Designing a minibinder against NusG

The target is the transcription termination/antitermination protein NusG from Bacteroidales.

Target sequence: MGDMKWYVLRAAGGKEKKAKEYLEKEIERSGLQDQVAQVLVPVKKEIVTKNGKRKAVDKLLFPGYVLIQAELSAKLENIIRNLVPGMSGFLTEKKATTGAQFERIPVPLREEEAQRILGVQDENADNAAETLVNYEIGESVRITDGPFSGFSGVVDEILEDRSKVKVIVVIFGRKTQLELSFTQVTKE

Starting minibinder sequence: SMSEAEKDRLADESTPAIVEASQRLMDAVEASGLSRRAKRRVLREGWARLGFALRLVGEILRQ

Predicted structure:
Amino acid sequence: MGDMKWYVLRAAGGKEKKAKEYLEKEIERSGLQDQVAQVLVPVKKEIVTKNGKRKAVDKLLFPGYVLIQAELSAKLENIIRNLVPGMSGFLTEKKATTGAQFERIPVPLREEEAQRILGVQDENADNAAETLVNYEIGESVRITDGPFSGFSGVVDEILEDRSKVKVIVVIFGRKTQLELSFTQVTKE
Amino acid sequence: SMSEAEKDRLADESTPAIVEASQRLMDAVEASGLSRRAKRRVLREGWARLGFALRLVGEILRQ
Repeated sequence: MGDMKWYVLRAAGGKEKKAKEYLEKEIERSGLQDQVAQVLVPVKKEIVTKNGKRKAVDKLLFPGYVLIQAELSAKLENIIRNLVPGMSGFLTEKKATTGAQFERIPVPLREEEAQRILGVQDENADNAAETLVNYEIGESVRITDGPFSGFSGVVDEILEDRSKVKVIVVIFGRKTQLELSFTQVTKE
Repeated sequence: SMSEAEKDRLADESTPAIVEASQRLMDAVEASGLSRRAKRRVLREGWARLGFALRLVGEILRQ
């Protein structure tokens, strides 16, 4: 792989995820898989409560934009500009070229900016796991992560503000209360 | 071999110690400035060692 950088693509507002799907299909059809590491529509997942149930909703970080990690080529630029429904090309800047001409060149994201955006996506994954399961007091759960993985217990208390549960588990014949993250348990 | 009273003492003392160690590790990692990926790696390593200790105690108690 050559030097891959993050770039910004302009997409039709409200169509960012669909444009991502079309772009991914076009990359595969055109044989550019080795030049494209990933395509990302950055969101922040927000947790809302309705009728006592927690749900995740997605809010776009950058409406009208899609990110791509790729090695640039004229072929990739042409595909994105001309062949992907809902996209109009890379975000560019003017640069002077030889002979007093100007050229519009895709602007890469700085690595620091890319890492901040990826950090939000990592947080989303944890939040989504927490939101997909609603727990109730008295419910049977199995521990799936941590030193007590494989034990089963009963939810005793729910700490929604910290995304944790207190679970009563029998360890060596003794009732033991454990404080666990939502990501460490599953319904049984 | 251990008496039943000795086994009861081991179970009574080791379980809270392992639980507390696990909770303190998690609290320290969550309070750190580490990246989320680094936090998961540190927790995974520490939890594996505590899980081994718990299983070892369980084996001793079954003898």

All structures and binding changes described here are computed predictions, not measurements.

1. With L61D in place, near the end of the binder's second helix, predicted binding to the target is far weaker than for the parent sequence, which at this point is the starting design. The binder's L61 rests against the aromatic ring of the target's F172. With aspartate there, the model no longer settles on a reliable placement for the binder, so there are no new contacts to inspect. A likely explanation is that a short, charged side chain covers the ring poorly and is costly to pull out of water. L61 stays.

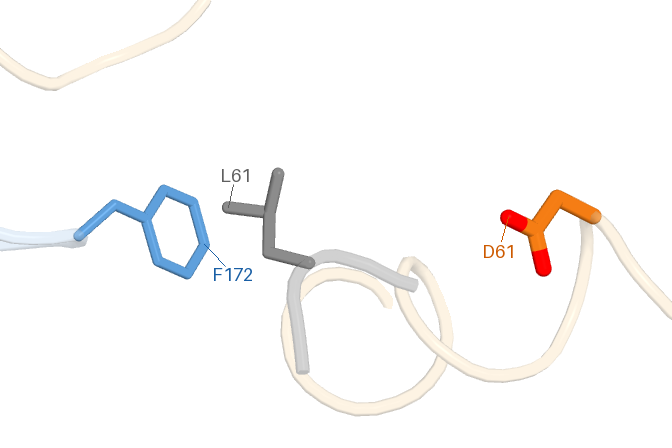
The L61D replacement, overlaid on the parent's pose beside the target's F172, with the old side chain in gray, the new one in orange and the target residue in blue. Each close-up shows one of several predicted models, with close polar atoms joined by dashes; a bond that most other predictions lack is treated as absent in the text.

2. In this binder, S22N boosts predicted binding. The serine, on the first helix, only grazes the target's P147 and F148, whereas asparagine fits against both. Asparagine is still polar, but it is larger and ends in a flat amide that can lie against a ring, so the gain probably comes from filling space that serine leaves empty. Elsewhere, the binder's R36 loses its contact with the target's E123. S22N is carried forward, and this design becomes the parent sequence.

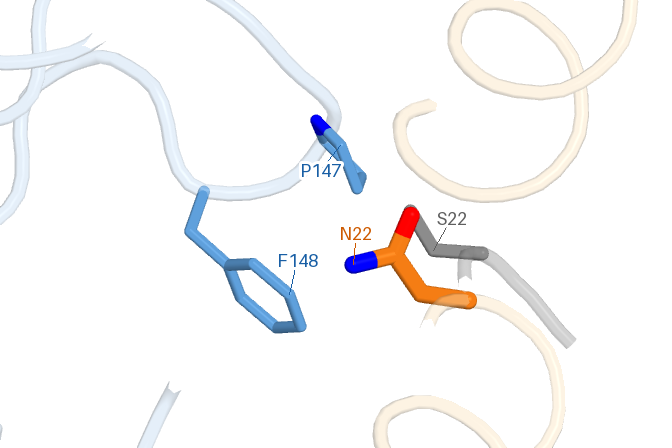
The S22N replacement with the target's P147 and F148.

3. For the binder in complex with the target, E45P is predicted to reduce affinity. Position 45 lies in the binder's second helix, and neither glutamate nor proline makes a lasting contact with the target, so the contacts do not explain the loss. The backbone may be responsible: proline lacks the amide hydrogen that a helix uses for hydrogen bonding, and it could distort the stretch that presents the binder's W47 and L50 to the target. The parent sequence keeps E45.

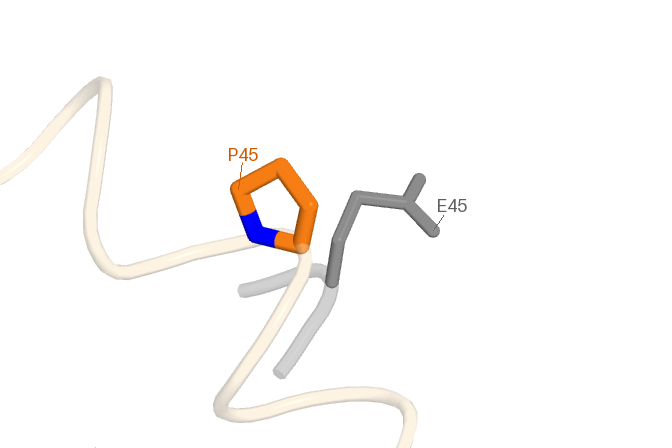
The E45P replacement, with no target residue near enough to be drawn.

4. With T15Q in the first helix, modelled binding is about the same as for the parent sequence. The binder's T15 lies against the target's I171 and T176. Glutamine keeps those contacts, reaches the target's F172 and forms a hydrogen bond to the backbone of its R174, while the binder's I18 also comes into contact with F172. A busier interface is not necessarily a stronger one. The cost of stripping water from the amide and holding a flexible side chain still may cancel what the new contacts provide. The replacement is not kept.

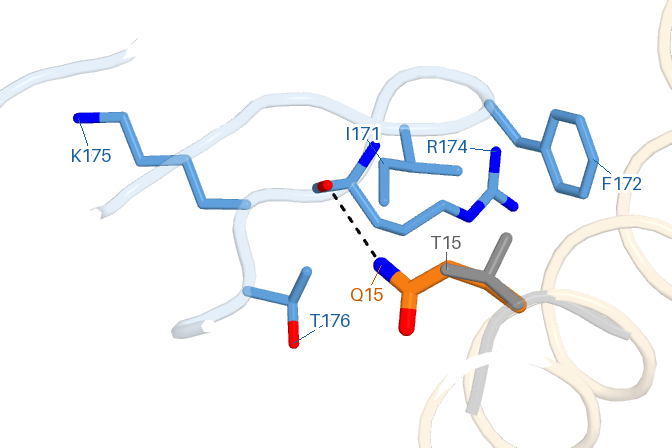
The T15Q replacement among the target's I171, F172, R174 and T176, with the parent overlaid on the new pose.

5. In this binder, R37K leaves predicted binding essentially unchanged. The binder's R37, on the second helix, forms a salt bridge with the target's D122 in the parent sequence. Lysine carries the same positive charge but finds no consistent partner on the target. That suggests the bridge contributes little, as is often the case when water can readily satisfy both charged groups. R37 remains.

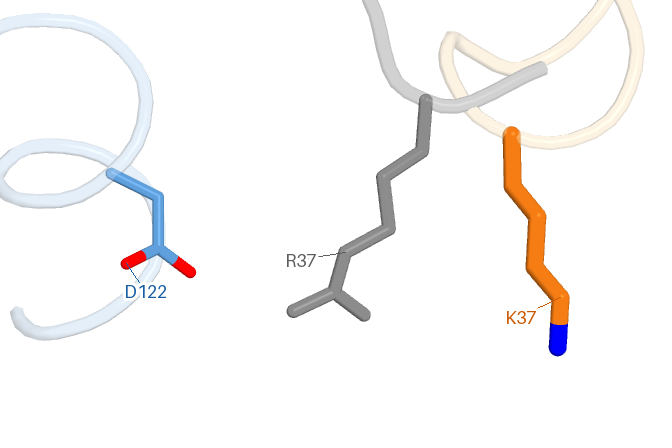
The R37K replacement and the target's D122.

6. For the bound complex, W47Y is computed to be roughly neutral for affinity. The tryptophan, in the binder's second helix, spreads across the target's D145, G146 and P147 and also touches its Q184. Tyrosine covers the same loop and makes a hydrogen bond to Q184. Glycine and proline offer a surface well suited to a flat ring, and either aromatic side chain appears able to supply one. The parent sequence continues with W47.

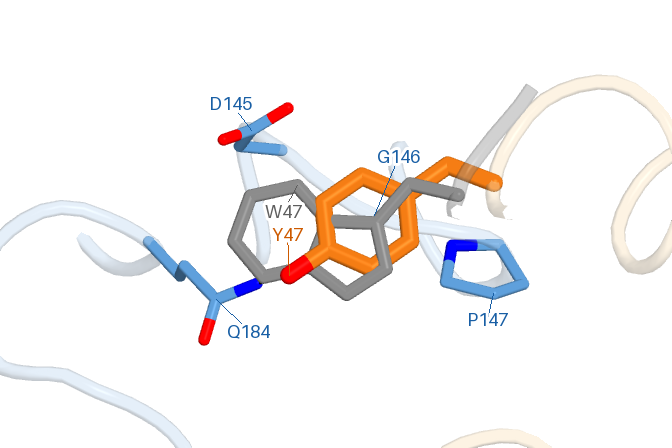
The W47Y replacement with the target's D145, G146, P147 and Q184.

7. With V19P in place, binding is expected to be much weaker than for the parent sequence. The binder's V19 sits within the first helix and nestles against the target's F148 and L178, both hydrophobic. The proline variant yields no dependable bound structure. Proline is itself largely nonpolar, so the more plausible problem is its effect on the helix, where a kink could also displace the binder's neighbouring I18 and N22. V19 is retained.

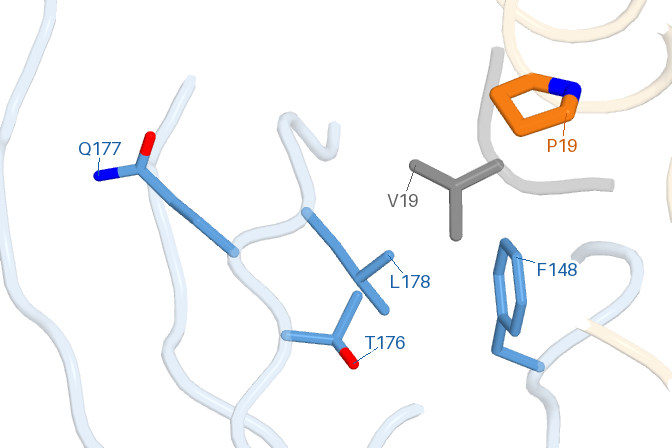
The V19P replacement, overlaid on the parent's pose, with the target's F148, T176, Q177 and L178.

8. In this binder, E30R reduces predicted binding. The binder's E30, late in the first helix, forms a salt bridge with the target's K164. Arginine reverses the charge and puts a positive group close to that positive lysine. Turning an attraction into a repulsion is the simplest reading of the result, although other contacts also change: the binder's N22 loses touch with the target's F148, and the binder's R36 regains the target's E123. E30 stays.

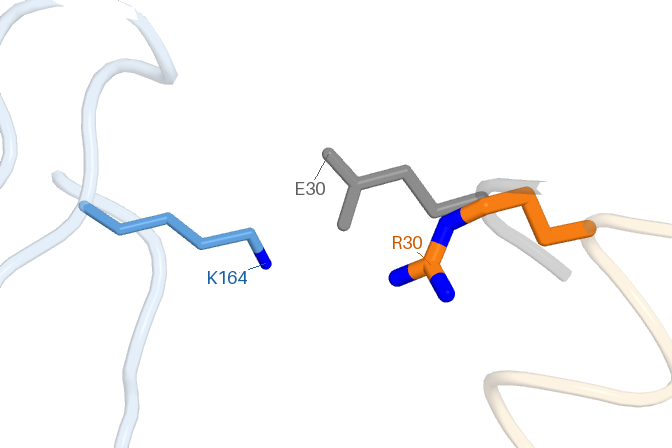
The E30R replacement and the target's K164.

9. For the binder in complex with NusG, D12M is modelled as an affinity-reducing change. The binder's D12, on the first helix, pairs its negative charge with the target's R174. Methionine can lie against that arginine but cannot form a salt bridge, and the binder's A11 loses its own contact with R174 as well. Nonpolar contact seems a poor substitute for a complementary charge here. The parent sequence keeps D12.

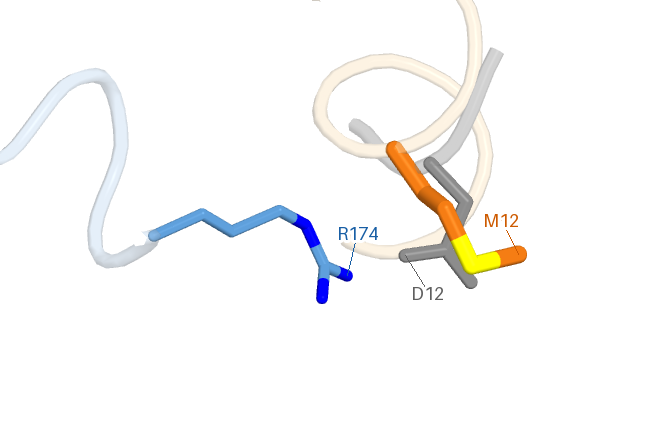
The D12M replacement beside the target's R174.

10. With R36K early in the second helix, predicted binding is about level with that of the parent sequence. In the parent's structure, the binder's R36 donates a hydrogen bond to the target's N127. Lysine instead forms a salt bridge with the adjacent target residue, D126. Both side chains are long, flexible and positive, and they appear to make polar interactions of similar worth. The replacement is not carried forward.

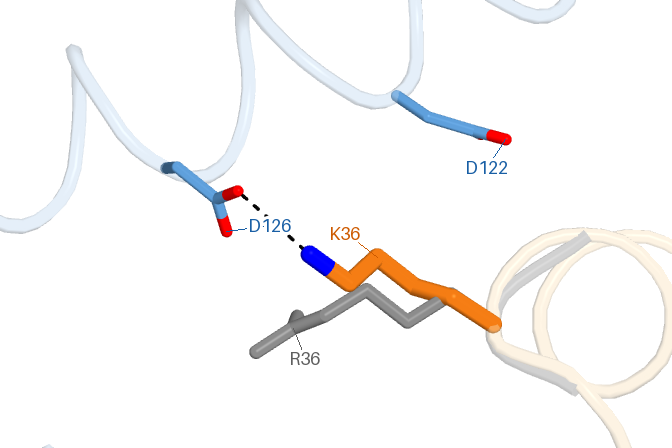
The R36K replacement near the target's D122 and D126, with the parent overlaid on the new pose.

11. In this binder, V57N sharply reduces computed binding. The binder's V57 lies a helical turn from its L61 and, like that leucine, presses against the target's F172. With asparagine in its place, the binder cannot be positioned on the target with any certainty. Valine and asparagine are not far apart in size, which points to polarity as the main trouble, since the phenylalanine ring offers an amide little in return for the water it gives up. V57 remains.

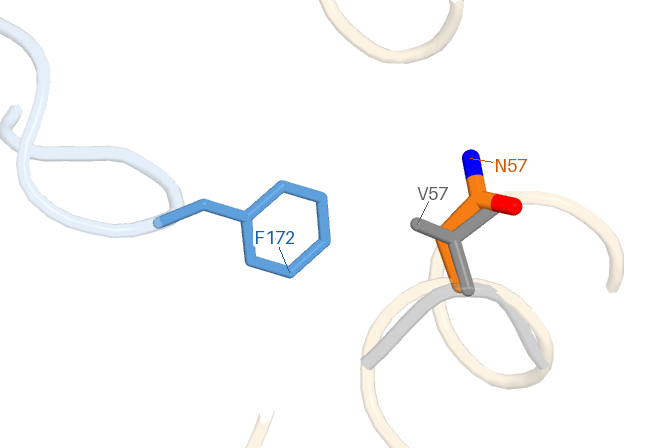
The V57N replacement, overlaid on the parent's pose, with the target's F172.

12. For the binder in complex with the target, T15I is predicted to enhance affinity. Threonine at this first-helix position touches the target's I171 and T176, while isoleucine keeps I171 and trades T176 for F172. Glutamine also reached F172 in design 4 without improving the prediction, so reaching the ring is evidently not enough. Isoleucine probably helps because it meets these hydrophobic residues with an entirely nonpolar side chain, leaving no hydroxyl or amide to bury. T15I joins S22N in the new parent sequence.

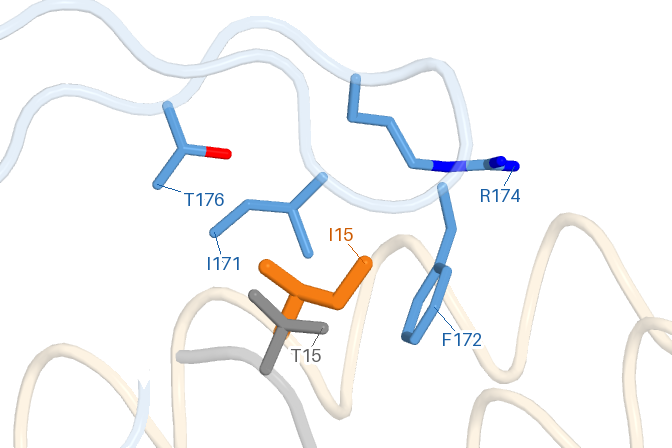
The T15I replacement with the target's I171, F172, R174 and T176.

13. With V57A in place, modelled binding is weaker than for the parent sequence. Valine on the binder's second helix sits snugly against the target's F172, but alanine's lone methyl group hardly reaches it. Alanine is very comfortable in a helix, so the missing contact is the likely cause. Together with design 11, this suggests that the position needs both nonpolar character and enough bulk, with the polar replacement apparently the more damaging. V57 is kept.

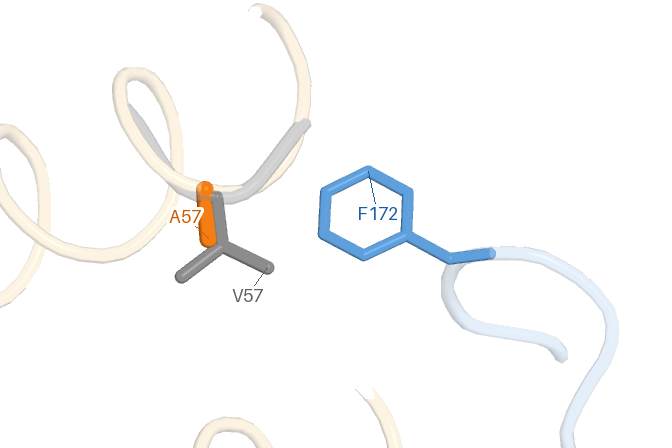
The V57A replacement beside the target's F172, with the parent overlaid on the new pose.

14. In this binder, D12W greatly reduces predicted binding. Tryptophan lies against the target's G173 and R174, but the salt bridge from aspartate to R174 is gone. The binder's D8 also loses its salt bridge to that arginine, and the binder's A11 no longer touches it. New contacts appear, from the binder's I15 and P16 to R174 and from its R36 to the target's D126, without making up the difference. As with methionine, losing the charge probably hurts, and the bulkier ring may do further harm by disrupting the D8 pairing. D12 stays.

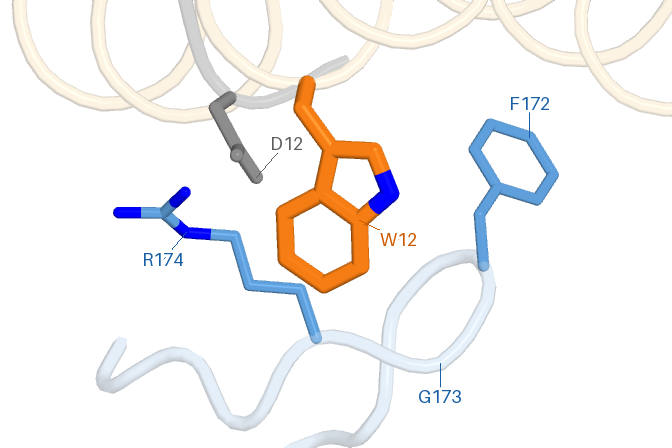
The D12W replacement near the target's F172, G173 and R174, with the parent overlaid on the new pose.

15. For the complex that now includes the binder's I15, W47Y is again predicted to be about neutral for affinity. Tryptophan contacts the target's D145, G146, P147 and Q184. Tyrosine stays on G146 and P147 and hydrogen bonds to Q184, though this time it does not cover D145. A similar outcome in both backgrounds supports the idea that either ring serves this loop. W47 remains in the parent sequence.

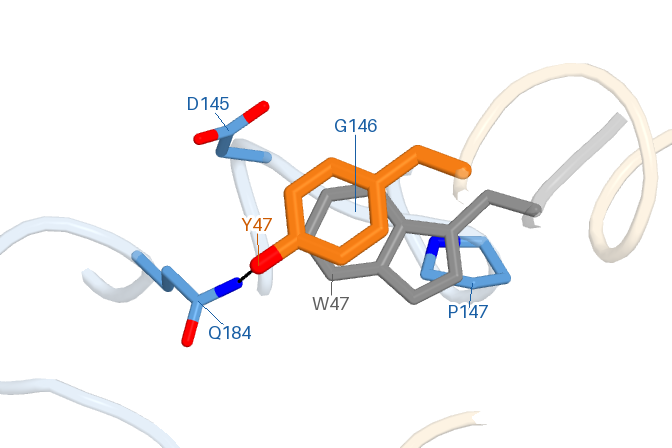
The W47Y replacement alongside the target's D145, G146, P147 and Q184.

16. With L54Y in the second helix, computed binding is far weaker than for the parent sequence. The binder's L54 fits among the target's F148, F151 and F172. Tyrosine touches all of these and the target's I171 too, but the binder shifts on the target, and its N22 loses contact with F148. The aromatic cluster seems to have room for leucine but not for a longer, rigid ring tipped with a hydroxyl. The replacement is dropped.

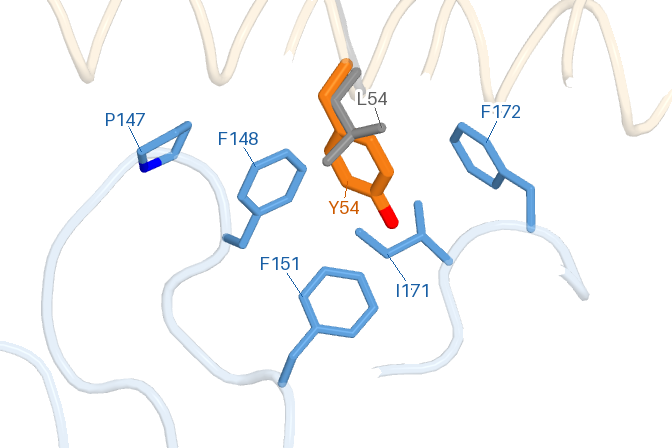
The L54Y replacement among the target's P147, F148, F151, I171 and F172.

The best sequence overall is design 12, which carries S22N and T15I. It is predicted to bind far more strongly than the starting design, and its interface is modelled with confidence.

Final minibinder sequence: SMSEAEKDRLADESIPAIVEANQRLMDAVEASGLSRRAKRRVLREGWARLGFALRLVGEILRQ

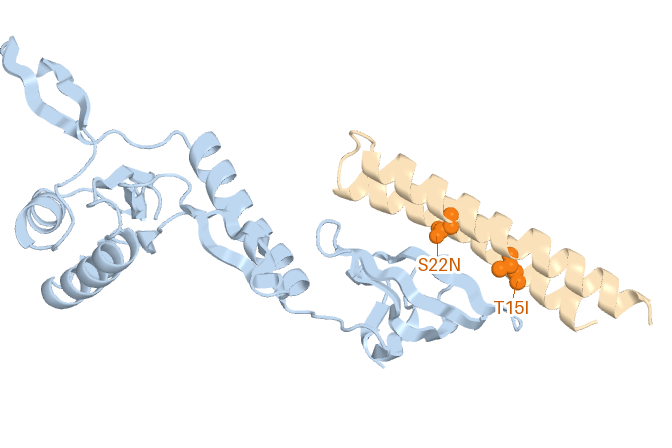
The whole final complex, with the target in pale blue, the binder in pale orange and the side chains that differ from the start as orange spheres.

Against this target, the predictions favor a binder that closely covers the hydrophobic surface formed by NusG's P147, F148, F151, I171, F172 and L178. The binder does so with I15, I18 and V19 on its first helix and L50, L54, V57 and L61 on its second, although I18 and L50 are supported only by their contacts and were never replaced. The target's F172 is a focal point, surrounded by the binder's I15, L54, V57 and L61, and medium-sized aliphatic side chains fare best among those tried there. Beside the target's P147, the predictions prefer asparagine to the smaller serine at binder position 22, and accept either tryptophan or tyrosine at position 47.

Around that surface, the predictions favor negative charges at binder positions 12 and 30, facing the target's R174 and K164, with the binder's D8 also pairing with R174. Binder positions 36 and 37 each take arginine or lysine about equally well. The binder changes to avoid are polar or charged side chains at 57 and 61, too little bulk at 57, a ring as large as tyrosine at 54, a hydrophobic residue at 12, a positive charge at 30, and proline within either helix, even at a position that makes no lasting contact with the target.